Interviewer: The target is a zinc finger CGNR domain-containing protein from Actinomycetota. Its sequence is: MRTSQSAPGRLEVVREFVNTRDIEEDTDELANVAGATAWLRSSEVAGKGKLEVTDAGRRRLISFREALRELLLAGNRGEPLPEEALAELNQRSAGVELGLRFDTEGAKLYSACEGTDGAVAELLTIVAAAMRDGNWQRLKACPAEDCQWAFYDRSRNRSATWCQMGECGNRSKARAFRARRRRLSGGD

The starting design, a 68-residue minibinder, is: SLDDLFDQVEAQIERLDEAVGSGDDVTLSLSAAGVTLTIEYDAEEDDDGNEAMDRIYDALDELYDLEQ

This is the structural model for those sequences.
Amino acid sequence: MRTSQSAPGRLEVVREFVNTRDIEEDTDELANVAGATAWLRSSEVAGKGKLEVTDAGRRRLISFREALRELLLAGNRGEPLPEEALAELNQRSAGVELGLRFDTEGAKLYSACEGTDGAVAELLTIVAAAMRDGNWQRLKACPAEDCQWAFYDRSRNRSATWCQMGECGNRSKARAFRARRRRLSGGD
Amino acid sequence: SLDDLFDQVEAQIERLDEAVGSGDDVTLSLSAAGVTLTIEYDAEEDDDGNEAMDRIYDALDELYDLEQ
Repeated sequence: MRTSQSAPGRLEVVREFVNTRDIEEDTDELANVAGATAWLRSSEVAGKGKLEVTDAGRRRLISFREALRELLLAGNRGEPLPEEALAELNQRSAGVELGLRFDTEGAKLYSACEGTDGAVAELLTIVAAAMRDGNWQRLKACPAEDCQWAFYDRSRNRSATWCQMGECGNRSKARAFRARRRRLSGGD
Repeated sequence: SLDDLFDQVEAQIERLDEAVGSGDDVTLSLSAAGVTLTIEYDAEEDDDGNEAMDRIYDALDELYDLEQ
């Protein structure tokens, strides 16, 4: 199991959400309704009430998760954010009604939506807050095609590329080295 | 041999990873065919160690050529 630096505060649940798909191990916590239900119950985005997860809601969660992963990959590469990923976020947010709640900790957005749509609404409020406070730029996905693990970049200059330099970074460069050697040797 | 060179790379990557985590400078090295190449990791200039890792692999290229 990979160990990566956690994100601060509520942003950590977004990192964990993206990581419900583990490409390296070829597992997905959201692969079926039971798994999605279990994850939503254990996460801080699940409300205290009854949680009903439909297969359509599960599929919307997966589409949203992968849109977030694509945003994190593009951000890490310094590339423009993909329009299809942004469209997915905007589609999920279009029907969301948000209220404000004030307490001793400050103001918090909340949604009356229930089930998987409520979970998505909550995740959207966290993403939006992170985009406003600057923490979003540090949430990245590993660029290794066999990894793409979400991690929080705590480096001084926001320059971390890999979820684990000694593993994914090294593997990527070893692969590039072997490819160069094959070209130089004429395909020996 | 390439196997020996990769063993050295792995050892130097472990040293680099520790130095990146602690924010310390480190001098890395690879040796083959009587030649030693050194790589300097400067924590101020190479925040995540990616440049140093590139230089490790450049040194690997050069040393492997010397062994051919």

What does the site look like?

Designer: It comprises a loop region, R154 to W162, and a helical stretch, M165 to R181, where hydrophobic side chains sit among positively charged ones. Every structure and outcome here is a computed view of the interface, not a laboratory measurement. Each candidate is compared with the template, the best design so far.

Interviewer: Take L to F at position 60, in the binder's second helix, where leucine rests against the target's F177. Any binding penalty?

Designer: Yes, a large predicted penalty. No reliable bound arrangement emerges, so L60 stays. The larger, rigid ring may not fit beside F177.

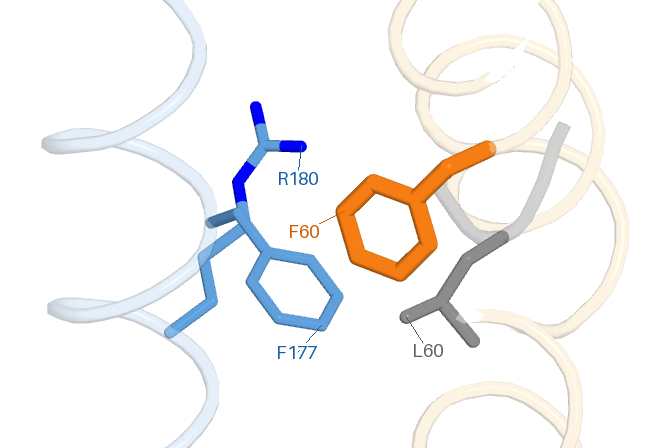
L to F at position 60, with the old side chain gray, the new one orange, and target residues F177 and R180 blue. Here and below, any dashes link polar atoms that lie close in one sampled model; the description keeps to bonds found in a majority of the models.

Interviewer: On the same helix, M53 touches the target's M165, G169, N170 and K173. Is binding lost with M to W at position 53?

Designer: Yes, predicted binding declines sharply, and the binder cannot be placed with confidence. Lying against a glycine brings this position close to the target's backbone, probably too close for tryptophan.

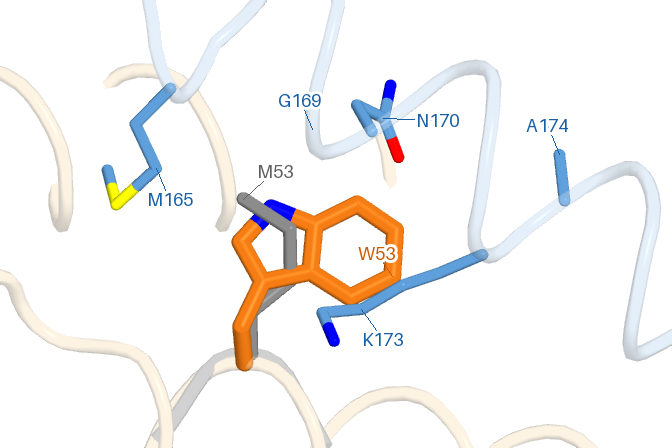
M to W at position 53, overlaid on the template's pose, with target M165, G169, N170, K173 and A174.

Interviewer: Starting from that same methionine and its contacts, rate M to L at position 53 as positive, negative or null for affinity.

Designer: Positive, the prediction says, and this becomes the template. Leucine keeps the target's M165, G169 and K173 but drops N170. Elsewhere, binder N50 gains a hydrogen bond to the target's S159 backbone, binder Y64 reaches F177, and binder D47 loses its bond to S155. A compact hydrophobic side chain seems to suit this space.

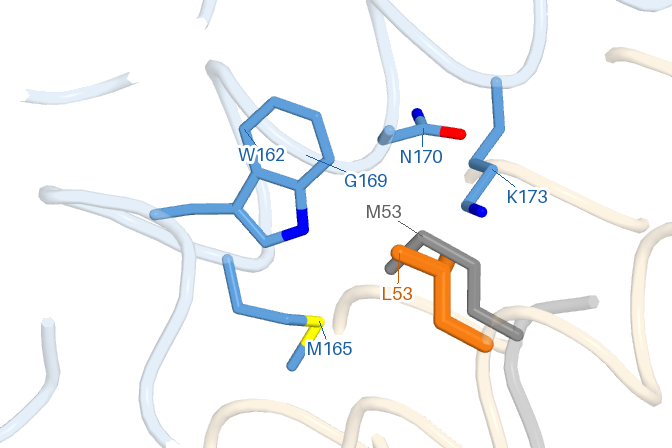
M to L at position 53, with target W162, M165, G169, N170 and K173.

Interviewer: In the binder's first helix, L2 leans on the target's F177. Does L to W at position 2 favour or disfavour binding?

Designer: It disfavours predicted binding, so L2 stays. Tryptophan still meets F177, but other contacts shift. Despite some gains, binder F6 leaves the target's R178 and binder E10 loses its hydrogen bond to N170. The extra bulk may nudge the helix out of place.

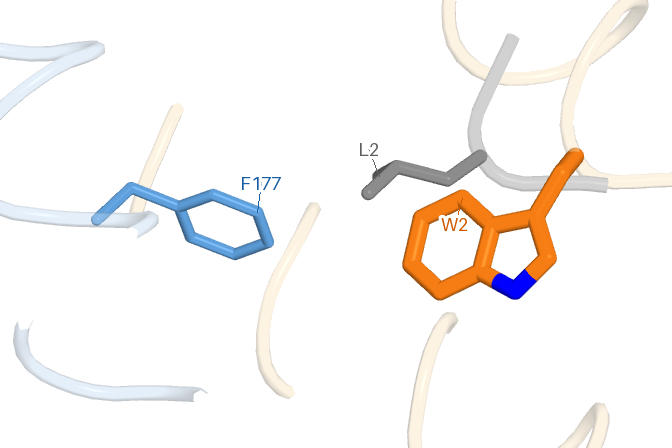
L to W at position 2, with target F177.

Interviewer: N50, early in the binder's second helix, hydrogen-bonds to the target's T161, W162 and S159 backbone. Is the binder improved by N to Q at position 50?

Designer: It appears not; modelled binding worsens. Glutamine keeps only the bond to W162, and the first helix loses contacts with the target's N170, F177 and R178. The amide chemistry is unchanged, so the extra length is the likely problem.

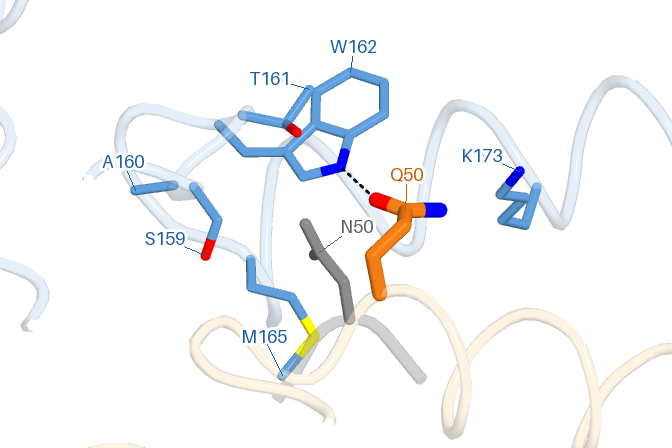
N to Q at position 50, with target S159, T161, W162 and K173.

Interviewer: Y57, midway along that second helix, hydrogen-bonds to the target's N170 and lies against K173, A174 and F177. Any binding penalty from Y to Q at position 57?

Designer: Yes, a heavy one is predicted, with no dependable placement on the target. Glutamine can form hydrogen bonds, but presumably cannot replace the ring's broad packing surface.

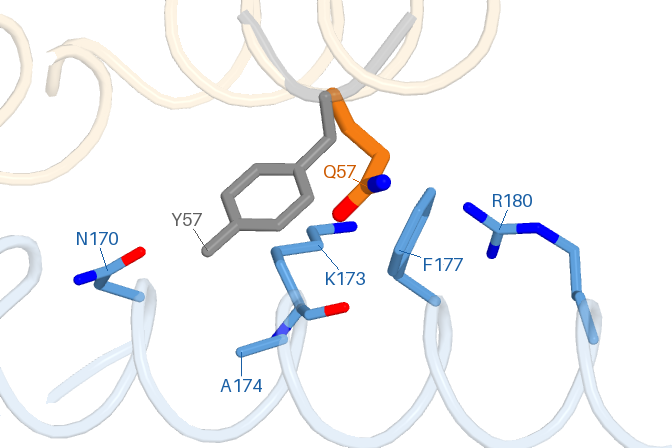
Y to Q at position 57, overlaid on the template's pose, with target N170, K173, A174 and F177.

Interviewer: G49, at the start of the binder's second helix, only grazes the target's M165. Is binding lost with G to E at position 49?

Designer: No, a gain is predicted, and E49 joins L53 in the template. Glutamate nestles against the target's A160, T161, W162 and M165 and hydrogen-bonds to the backbone of T161 and W162, while its own backbone bonds to that of S159. Backbone NH groups are good partners for a carboxylate, which probably helps anchor this loop. Elsewhere, binder I13 and D17 pick up M165, and binder G21 replaces E44 and D47 in bonding to the target's R156. Binder E10 loses its bond to N170.

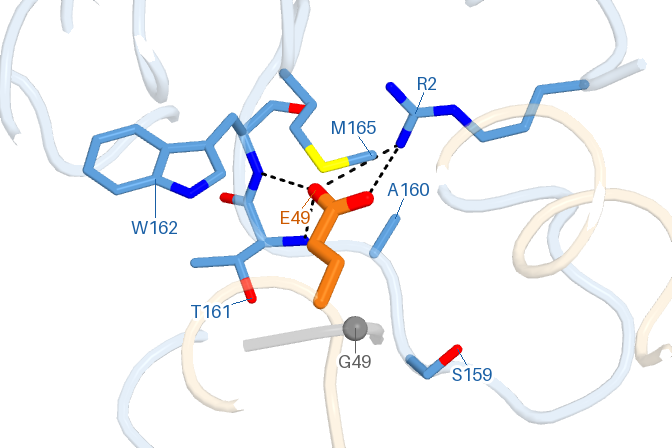
G to E at position 49, with the old binder overlaid on the new pose beside target S159, A160, T161, W162 and M165.

Interviewer: V20, in the binder's first helix, just brushes the target's S155, R156, S159 and A160. How do you rate V to Q at position 20 for affinity?

Designer: Most likely null, by the prediction, so V20 stays. Glutamine touches S155 and hydrogen-bonds to S159, and binder E44 gains a salt bridge with R156, but binder G21 loses its backbone bond there. The gains and losses may cancel.

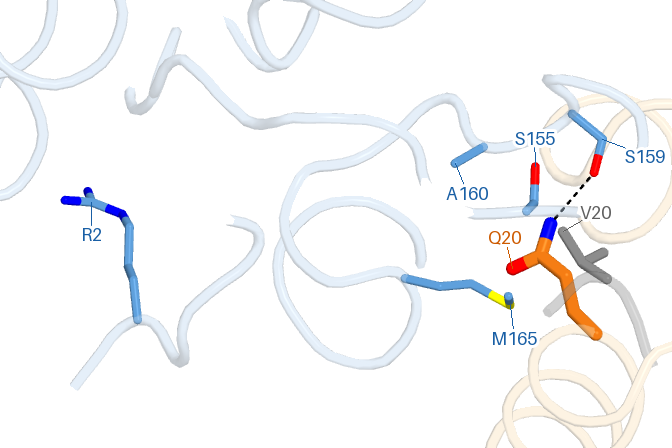
V to Q at position 20, with target S155, S159, A160 and M165.

Interviewer: On the same helix, I13 sits against the target's M165 and N170. Does I to R at position 13 favour or disfavour binding?

Designer: It strongly disfavours computed binding, leaving no trustworthy complex. A long, charged side chain probably sits poorly against M165, especially at an already positive site.

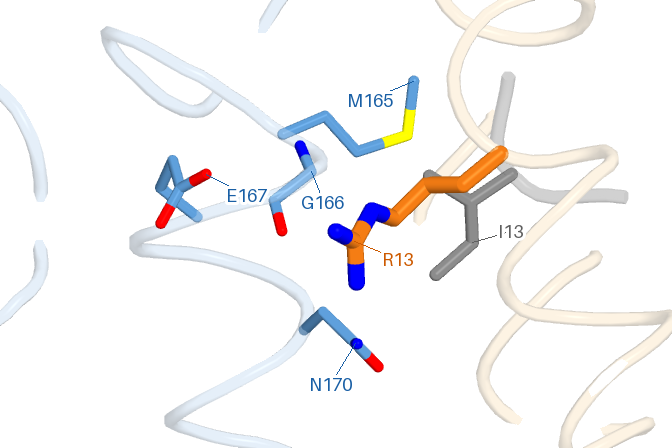
I to R at position 13, overlaid on the template's pose, with target M165, G166, E167 and N170.

Interviewer: With E49 in the template, binder Y57 still bonds to the target's N170 and contacts K173, A174 and F177. Is this version improved by Y to Q at position 57?

Designer: It appears not; predicted binding is far worse, again without a credible pose. The added loop contacts apparently cannot compensate for losing tyrosine.

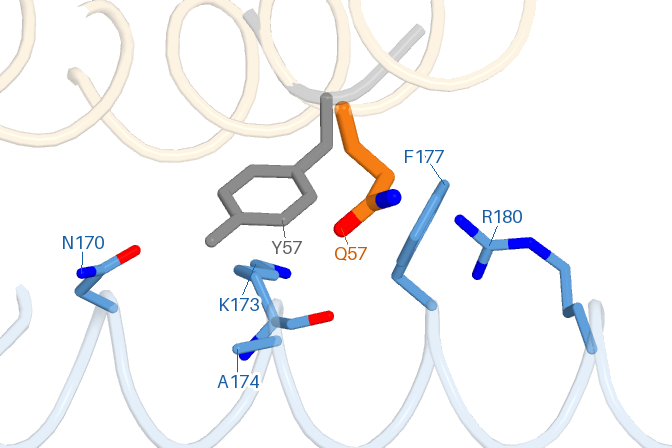
Y to Q at position 57, overlaid on the current template's pose, with target N170, K173, A174 and F177.

Interviewer: D61, in the binder's second helix, touches the target's F177, forms salt bridges with R180 and R181, and has a backbone hydrogen bond to R181. Any binding penalty from D to E at position 61?

Designer: None is predicted, and no bonus either, so D61 stays. Glutamate loses the backbone bond but keeps the F177 contact and the salt bridges. Either acid seems adequate, perhaps because arginines are flexible enough to adjust.

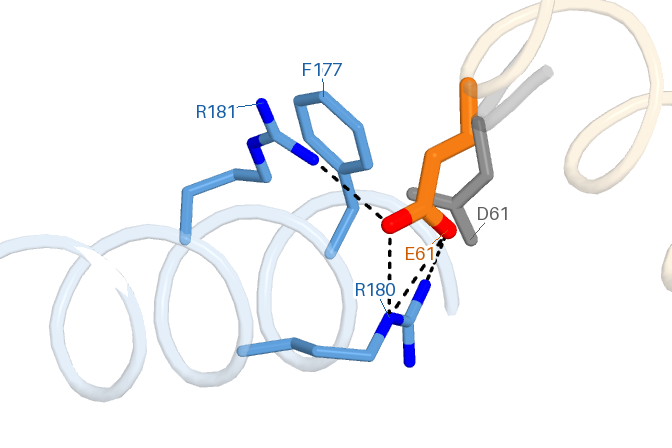
D to E at position 61, with target F177, R180 and R181.

Interviewer: Binder N50 now rests on the target's T161 and hydrogen-bonds to K173. Is binding lost with N to K at position 50?

Designer: Yes, modelled binding falls steeply, and the binder's position becomes uncertain. Lysine, like glutamine, may be too long here, and its positive charge could also repel K173.

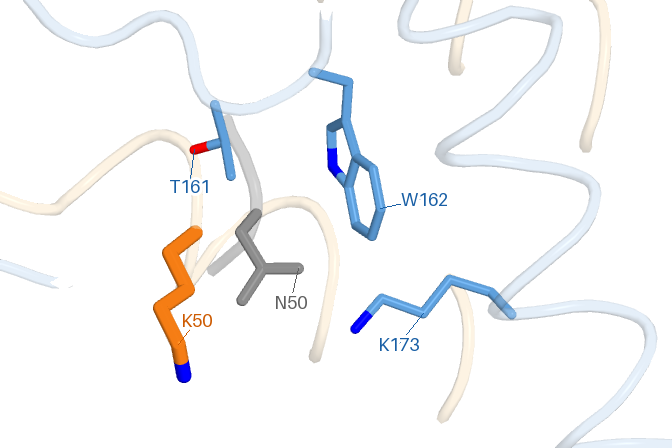
N to K at position 50, overlaid on the template's pose, with target T161, W162 and K173.

Interviewer: D65, near the end of the binder's second helix, forms a salt bridge with the target's R181. Is D to A at position 65 positive, negative or null for affinity?

Designer: The expected effect is null, and the template is unchanged. Alanine hardly reaches R181. The bridge may be dispensable because binder D61 also pairs with that arginine.

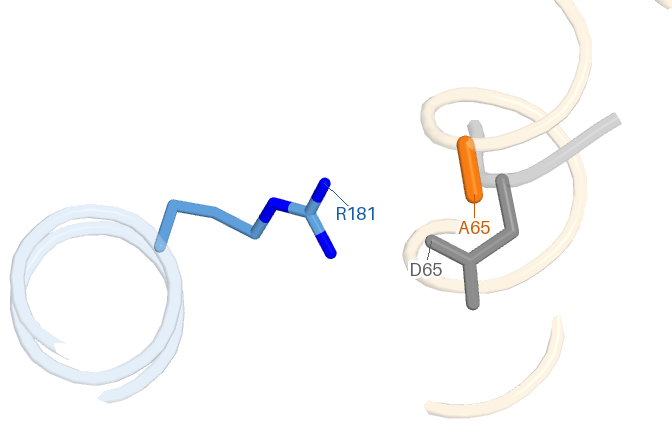
D to A at position 65, with target R181.

Interviewer: D48, in the binder loop before the second helix, contacts the target's S159. Does D to A at position 48 favour or disfavour binding?

Designer: It greatly disfavours predicted binding, and no convincing complex forms. That modest contact doesn't explain so large an effect. Aspartate often stabilizes the start of a helix, but that role is only a guess here.

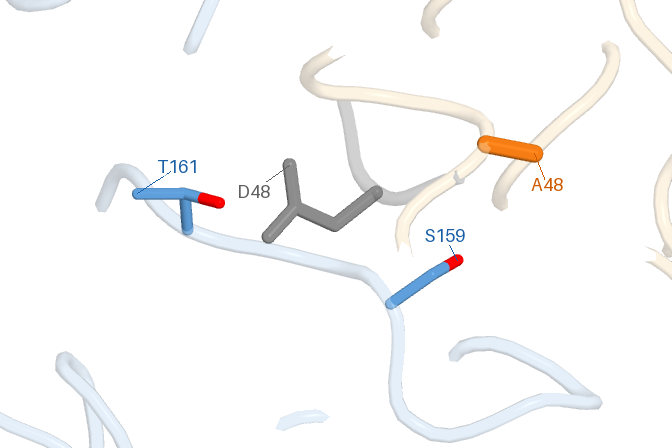
D to A at position 48, overlaid on the template's pose, with target S159 and T161.

Interviewer: Is the binder improved by Y to M at position 57, where tyrosine bonds to the target's N170 and spans K173, A174 and F177?

Designer: It appears not; computed binding worsens drastically, with no reliable pose. Neither polar glutamine nor hydrophobic methionine substitutes, suggesting that the ring, its hydroxyl or both matter.

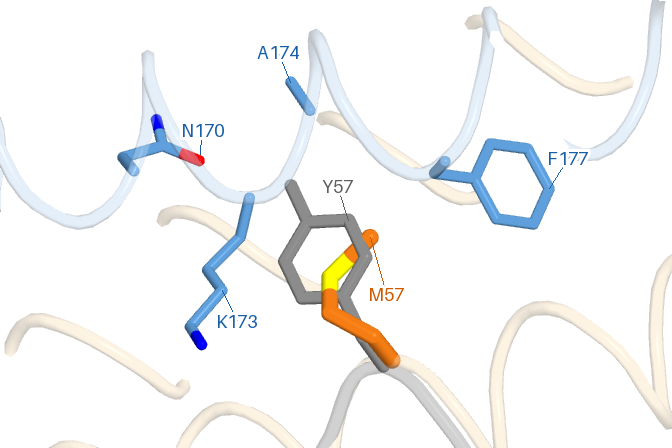
Y to M at position 57, overlaid on the template's pose, with target N170, K173, A174 and F177.

Interviewer: Which candidate is best overall?

Designer: The one carrying two mutations, M to L at position 53 and G to E at position 49. It is predicted to bind far better than the starting design, with a confidently modelled interface. Its sequence is: SLDDLFDQVEAQIERLDEAVGSGDDVTLSLSAAGVTLTIEYDAEEDDDENEALDRIYDALDELYDLEQ

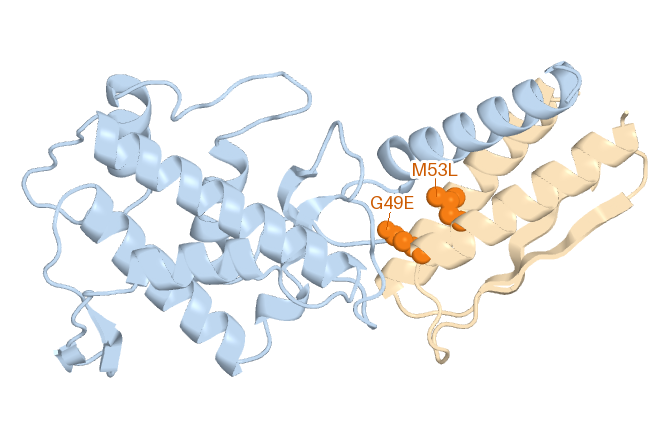
The whole final complex, with the target pale blue, the binder pale orange, and side chains that differ from the start as orange spheres.

Interviewer: What does this target want from a binder?

Designer: Along the target's helical stretch, the predictions favour tyrosine at binder position 57, surrounded by moderately sized hydrophobic side chains: L53 against the target's G169 and K173, I13 against M165, and L2 and L60 against F177. At the target's loop, they favour binder E49 bonding to the backbone, flanked by D48 and the short amide of N50. Either acid at binder position 61 serves the target's R180 and R181, while position 65 tolerates alanine and position 20 glutamine.

They argue against bulky aromatics at binder positions 2, 53 and 60, positive charge at 13 or 50, a longer side chain at 50, trimming D48 to alanine, and trading Y57 for a flexible chain.